The binder covered a largely helical surface of an AraC family transcriptional regulator from Clostridioides difficile, where a hydrophobic patch lay beside a mixed stretch of acidic and basic side chains. The binder was a nanobody, numbered here sequentially along its chain, as is the target.

Target sequence: MDNNLITIEKTLDYIEKHLLDEMLDLNVISKEIGYSKYHLHRMFTSVVGFSVHNYIQRRRLTEAARMLIFTEKPNY

Starting nanobody: QVQLQESGGGLVQPGGSLRLSCAASGSTFFILEMGWYRQDPGKGRELVALITRGGRTYYAGSVKGRFTISRDNAKNTVYLEMSSLKPEDTAVYYCNAEVLGSSPNISDFWGQGTQVTVSS

In silico complex, binder last:
């Protein structure tokens, strides 16, 4: 297994587990994974094609839309 | 690339149960979510249930409370446990995986489908 692919897999696992946490950004993730922000950003962008920030934003928007559409609607 | 193989379909009486399986192979490390869709002839494909990489599940209103989606990460397999089956559940059921691909793409992969028929 490519070490970069293993690191990206761990990064994806962490992001998806903590997706709705208030504090989820490259700082938190890089500390957890054990890489510098620069190295993780480069690795993620190279494999994925967009930034960690954009990935999180896309995923959060999707989950929010799903929560509104499906049966887990928040109270307003 | 991801390949998906469905199994578990068949003929069952109303009120009966079935368990569908979808085994994923290939580049499975980047699967973001997997789900089940179903389709009657001449109709569009509708979402039945999905499970995200983080474990969150979503169900169509018509199956909520009767169907359960789950995933066994060790086997790269997603299950749909169907109970209290009704004739209107009759359809071809397709497994789907949304996979984080090479830059810049996220891609959907589909299985071949498995027939579920609910009839007396």
């Amino acid at each position: 297994m490519d070490n970069n692919l293993i690191t990206i897999e761990k990064t994806l696992d962490y992001i998806e587990k903590h997706l709705l946490d208030e504090m989820l950004d490259l700082n938190v993730i890089s500390k957890e994974i054990g890489y510098s922000k620069y190295h993780l950003h480069r690795m993620f962008t190279s494999v994925v094609g967009f930034s960690v920030h954009n990935y999180i934003q896309r995923r959060r928007l999707t989950e929010a839309a799903r929560m509104l559409i499906f049966t887990e609607k928040p109270n307003y | 690339q991801v390949q998906l193989q469905e199994s578990g379909g068949g003929l069952v009486q109303p009120g009966g149960s079935l368990r569908l399986s979808c085994a994923a192979s290939g580049s499975t490390f980047f699967i973001l979510e997997m789900g089940w869709y179903r389709q009657d002839p001449g109709k569009g494909r509708e979402l039945v249930a999905l499970i995200t990489r983080g474990g969150r599940t979503y169900y169509a209103g018509s199956v909520k409370g009767r169907f359960t989606i789950s995933r066994d990460n060790a086997k790269n397999t997603v299950y749909l446990e169907m109970s209290s089956l009704k004739p209107e559940d009759t359809a071809v059921y397709y497994c789907n995986a949304e996979v984080l691909g090479s830059s810049p793409n996220i891609s959907d992969f589909w299985g071949q489908g498995t027939q579920v028929t609910v009839s007396s």

At the outset, the binder's F30 and L100 occupied the hydrophobic patch, while its E33, R53, R56 and E98 formed salt bridges. Each round tested a mutation on the template, meaning the best design so far. All structures and binding outcomes described here were computed, and none came from an experiment.

## Round 1: L32F

The mutation evaluated was L32F, in CDR1, and the resulting nanobody was predicted to bind about as tightly as the template. Leucine had rested against the target's Y55, whereas phenylalanine found no lasting partner. The pose shifted, with gains, such as binder I31 against target L12, apparently offsetting losses, such as binder F30 leaving target V47. The template was unchanged.

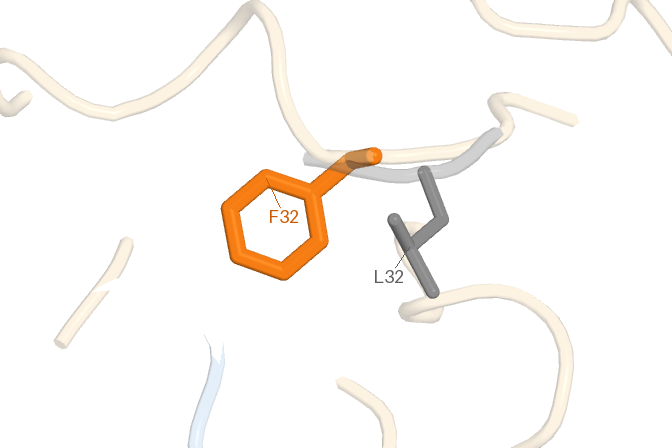
L32F, with the old binder overlaid on the new pose, the old side chain gray and the new one orange; target residues, blue in close-ups, are too distant to appear. In every panel, a dashed line is a polar contact in that particular model; only those that persist from model to model count as bonds in the text.

## Round 2: F29L

F29L, in CDR1, strengthened predicted binding. Both side chains lay against the target's E9, so the contacts did not explain the gain. Leucine was carried forward.

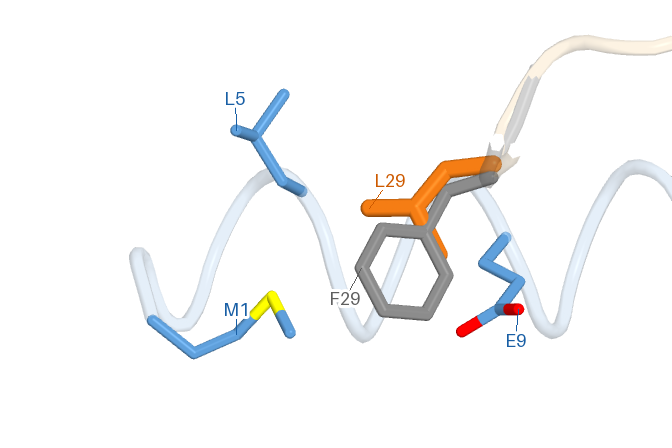
F29L with target residues M1, L5 and E9.

## Round 3: L32I

With L32I, modelled binding was enhanced. The leucine's packing against target Y55 gave way to only light contact with Y55 and R59. Isoleucine branches closer to the backbone and may have fitted the loop better, but the contacts alone offered no explanation. It joined the template.

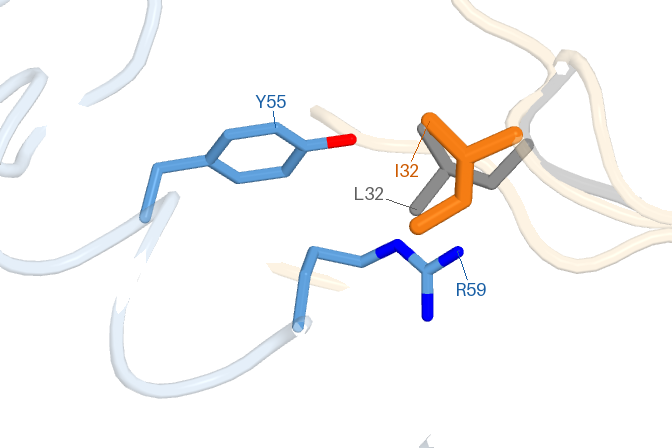
L32I with target residues Y55 and R59.

## Round 4: I32K

Evaluation of I32K gave a far looser predicted binder than the template. Where isoleucine had brushed the target's Y55 and R59, lysine pressed against R59 and brought a positive charge near both R59 and R66. Repulsion from these arginines was the likely cause, and isoleucine stayed.

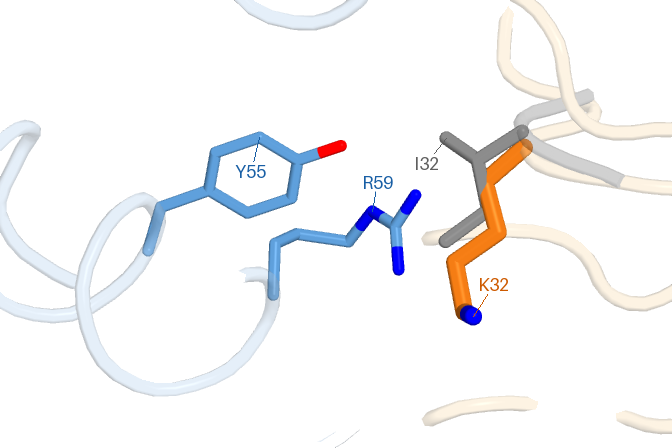
I32K with target residues Y55 and R59.

## Round 5: E33D

E33D, in CDR1, improved computed binding. Glutamate had formed a salt bridge with the target's R66; the shorter aspartate bridged both R59 and R66, and the binder's I32 settled against target L12 and R59. These gains seemed to outweigh having the target's acidic E16 nearby, in addition to E63. Aspartate entered the template.

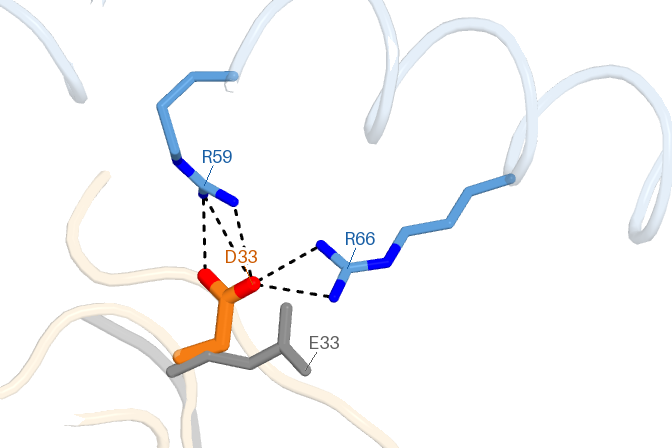
E33D with target residues R59 and R66.

## Round 6: R53D

For the CDR2 mutant R53D, predicted binding was diminished. Arginine had lain along the target's L12 and E16 and paired with D13. Aspartate still touched E16 but faced D13 with a like charge, probably turning attraction into repulsion. Binder I32 also lost target L12, and new contacts elsewhere did not compensate. Arginine was retained.

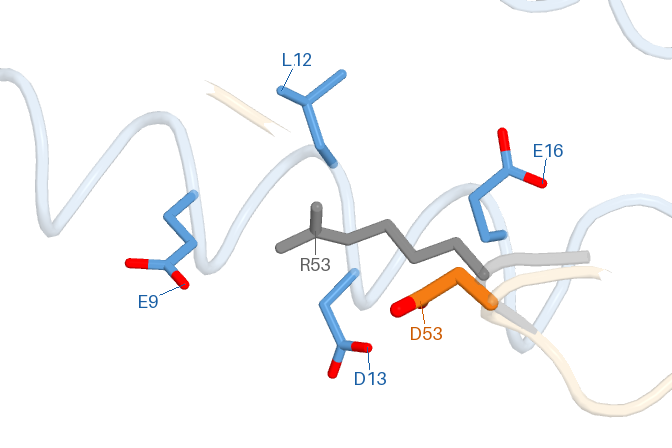
R53D with target residues E9, L12, D13 and E16.

## Round 7: N105G

N105G, in CDR3, yielded a binder expected to be about as tight as the template. Asparagine and glycine each only grazed the target's F50, suggesting that the side chain contributed little. The mutation was not kept.

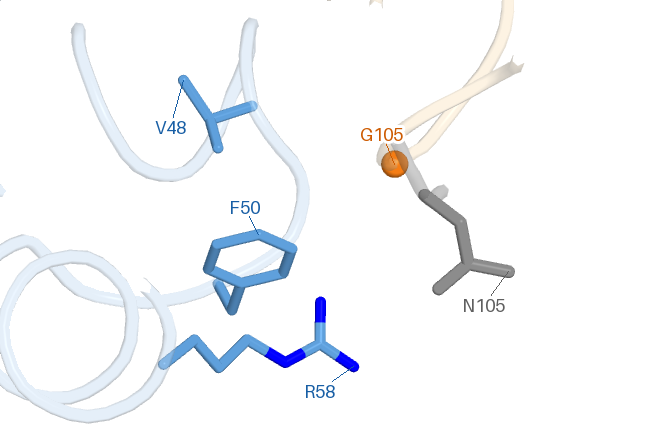
N105G with target residues V48, F50 and R58.

## Round 8: G54L

G54L, in CDR2, greatly weakened predicted binding. Glycine had skimmed the target's E16 and K17, and leucine pushed against both, while binder I32 lost its hold on target L12 and R59. A bulky hydrophobic group beside charged residues may have displaced the binder, or the loop may have needed glycine's flexibility. Glycine remained.

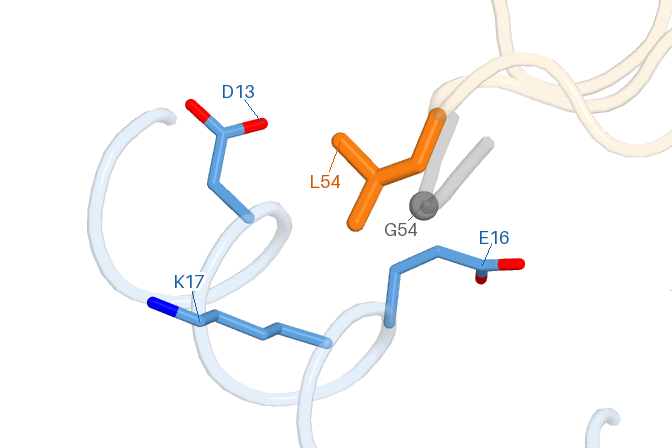
G54L with target residues D13, E16 and K17.

## Round 9: Y59F

In the CDR2 mutant Y59F, modelled binding was essentially preserved. Either ring made only glancing contact with the target's F70, so the hydroxyl appeared dispensable. The template kept tyrosine.

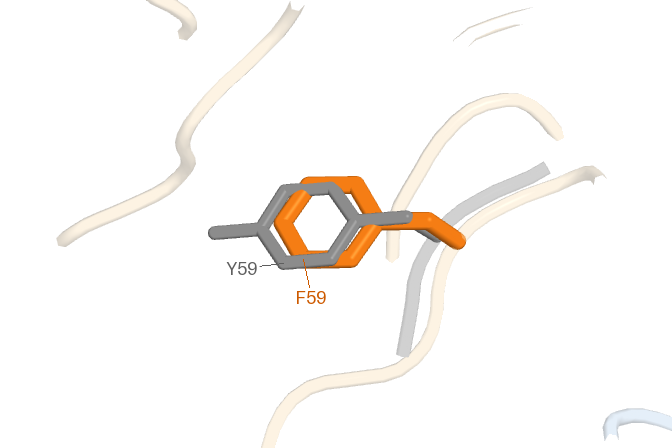
Y59F, with no target residue near enough to be drawn.

## Round 10: T57R

The next mutation was T57R, in CDR2, and its predicted binding roughly matched the template's. Neither threonine nor arginine engaged the target consistently. The binder's R53 gained a salt bridge to target E9 without evident benefit, and threonine stayed.

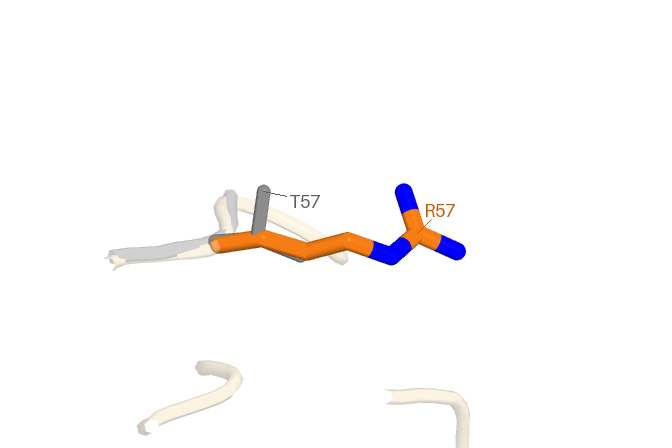
T57R, with no target residue within drawing range.

## Round 11: L100I

L100I, in CDR3, left computed binding about the same. Leucine had nestled among the target's L12, V48, F50 and Y55, and isoleucine kept all but F50. The patch seemed tolerant of a differently branched hydrophobic side chain. Leucine was retained.

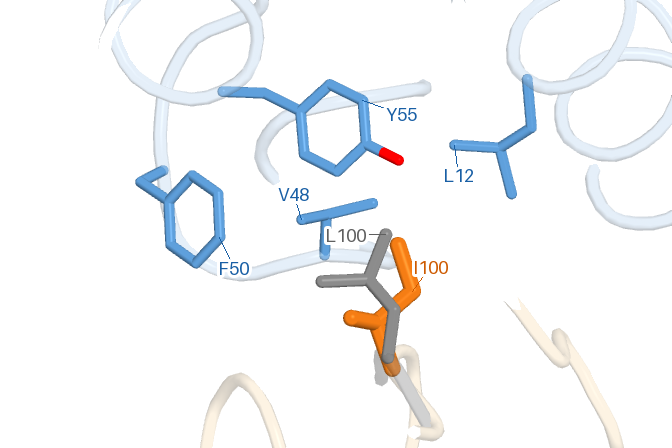
L100I with target residues L12, V48, F50 and Y55.

## Round 12: L100V

With L100V, predicted binding was largely maintained. The smaller valine reached only the target's V48, giving up L12, F50 and Y55. Filling the patch completely therefore appeared unnecessary, although the template again kept leucine.

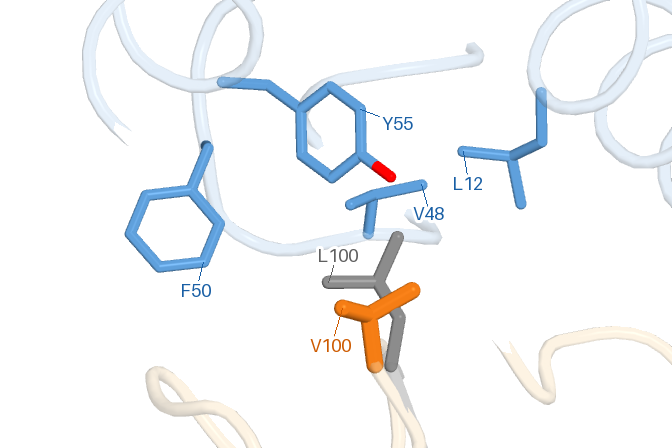
L100V with target residues L12, V48, F50 and Y55.

## Round 13: P104M

Testing P104M, in CDR3, produced a binder modelled as roughly equal to the template. Methionine, like proline, made only faint contact with the target's F50, so its longer side chain found no apparent use. Proline remained.

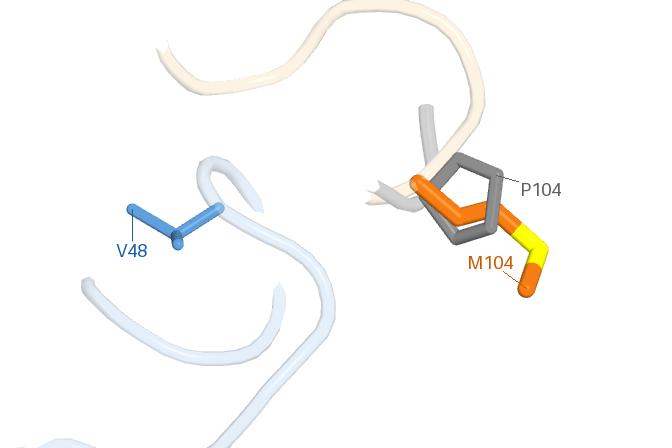
P104M with target residue V48.

## Round 14: L29P

L29P made little difference to predicted binding. In this template, leucine merely brushed the target's E9, and proline lightly touched E9 and L12. Both had matched or bettered what came before, hinting that this peripheral position suited something smaller than the original phenylalanine. Leucine stayed.

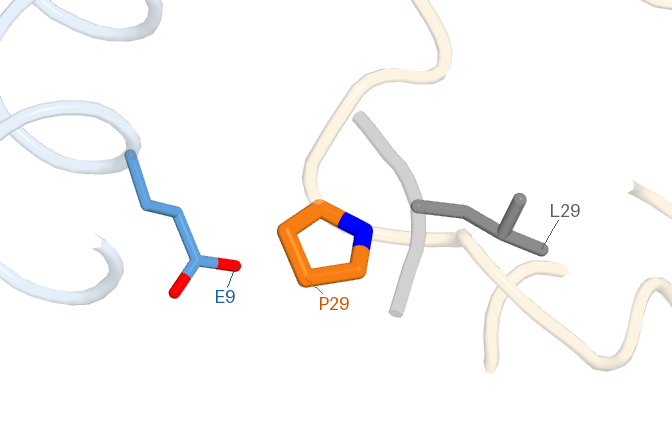
L29P beside target residue E9, with the old binder overlaid on the new pose.

## Round 15: L100N

For L100N, computed binding was reduced. Asparagine replaced leucine's packing in the hydrophobic patch with slight contact to the target's V48 and Y55, and binder D33 lost its salt bridge to target R59. Since the similarly small valine had been tolerated, polarity was a likelier cause than size. The mutation was dropped.

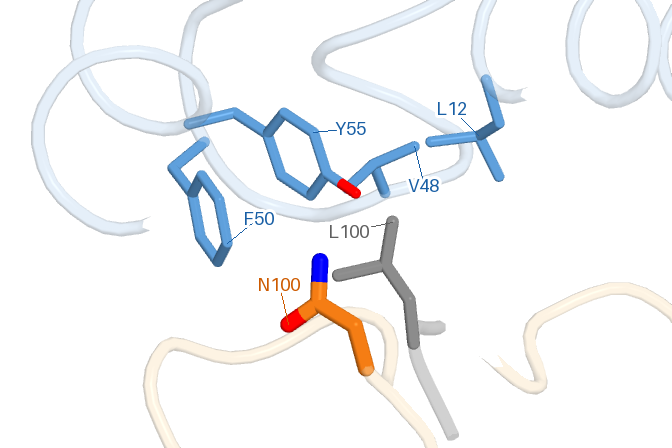
L100N with target residues L12, V48, F50 and Y55.

## Round 16: N105Y

N105Y gave a nanobody predicted to bind about as well as the template. A marginal contact with the target's F50 was exchanged for an equally marginal one with R58. Together with the glycine result, this suggested a position indifferent to side-chain size. Asparagine was kept.

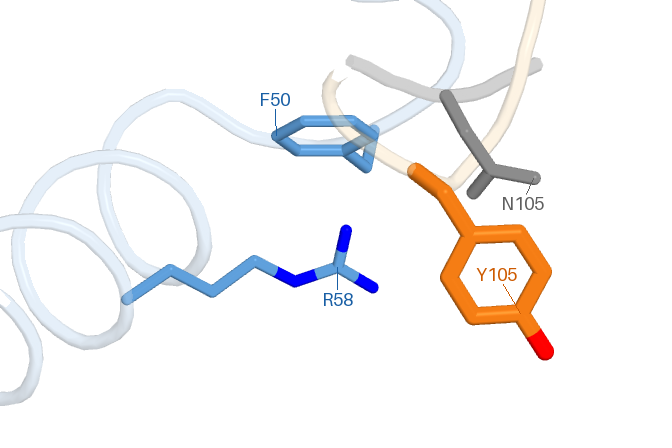
N105Y with target residues F50 and R58.

## Round 17: R56D

R56D, in CDR2, weakened modelled binding. Arginine had leaned on the target's L20 and formed a salt bridge with E63. Aspartate lost both and placed a negative charge near E63, which probably accounted for the decline. Arginine stayed.

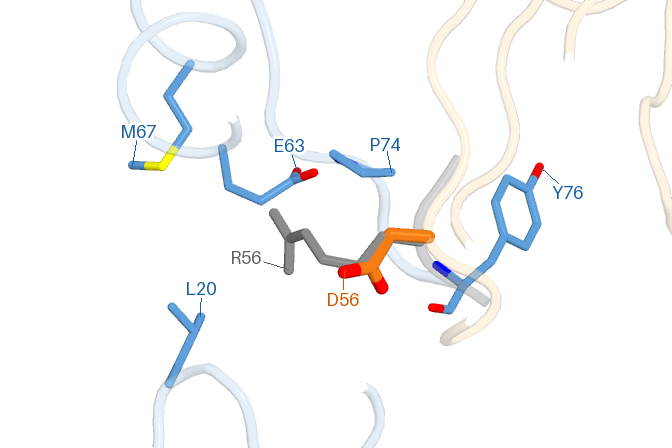
R56D with target residues L20, E63, M67, P74 and Y76.

## The resulting design

The best design carried F29L, L32I and E33D, all in CDR1. It was predicted to bind far better than the starting nanobody, and its interface was modelled with confidence.

Final nanobody: QVQLQESGGGLVQPGGSLRLSCAASGSTLFIIDMGWYRQDPGKGRELVALITRGGRTYYAGSVKGRFTISRDNAKNTVYLEMSSLKPEDTAVYYCNAEVLGSSPNISDFWGQGTQVTVSS

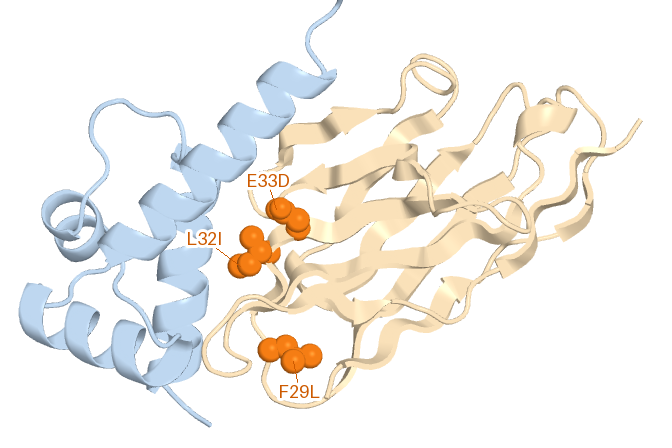
The whole final complex, with the target pale blue, the binder pale orange and the side chains that differ from the start as orange spheres.

## What the predictions favored

On the hydrophobic patch, the predictions favored a nonpolar side chain at binder position 100, with leucine, isoleucine and valine all serving. Binder F30 covered the target's L5, I8, E9, L12 and V47. At the other end, binder L47, L50 and Y58 enclosed the region of target R66 and F70, with Y58 hydrogen-bonded to E63. These four binder residues were never mutated, so only their contacts argued for their importance.

Across the charged stretch, the predictions favored complementary partners: aspartate at binder position 33 for the target's R59 and R66, arginine at 53 for D13, and arginine at 56 for E63. Isoleucine did best at binder position 32, leucine or proline suited 29, and glycine was preferred to leucine at 54. The mutations tried at 57, 59, 104 and 105 changed little.

The features to avoid, by these predictions, were a positive charge at binder position 32, acidic residues at 53 or 56, hydrophobic bulk at 54, and a polar side chain such as asparagine at 100.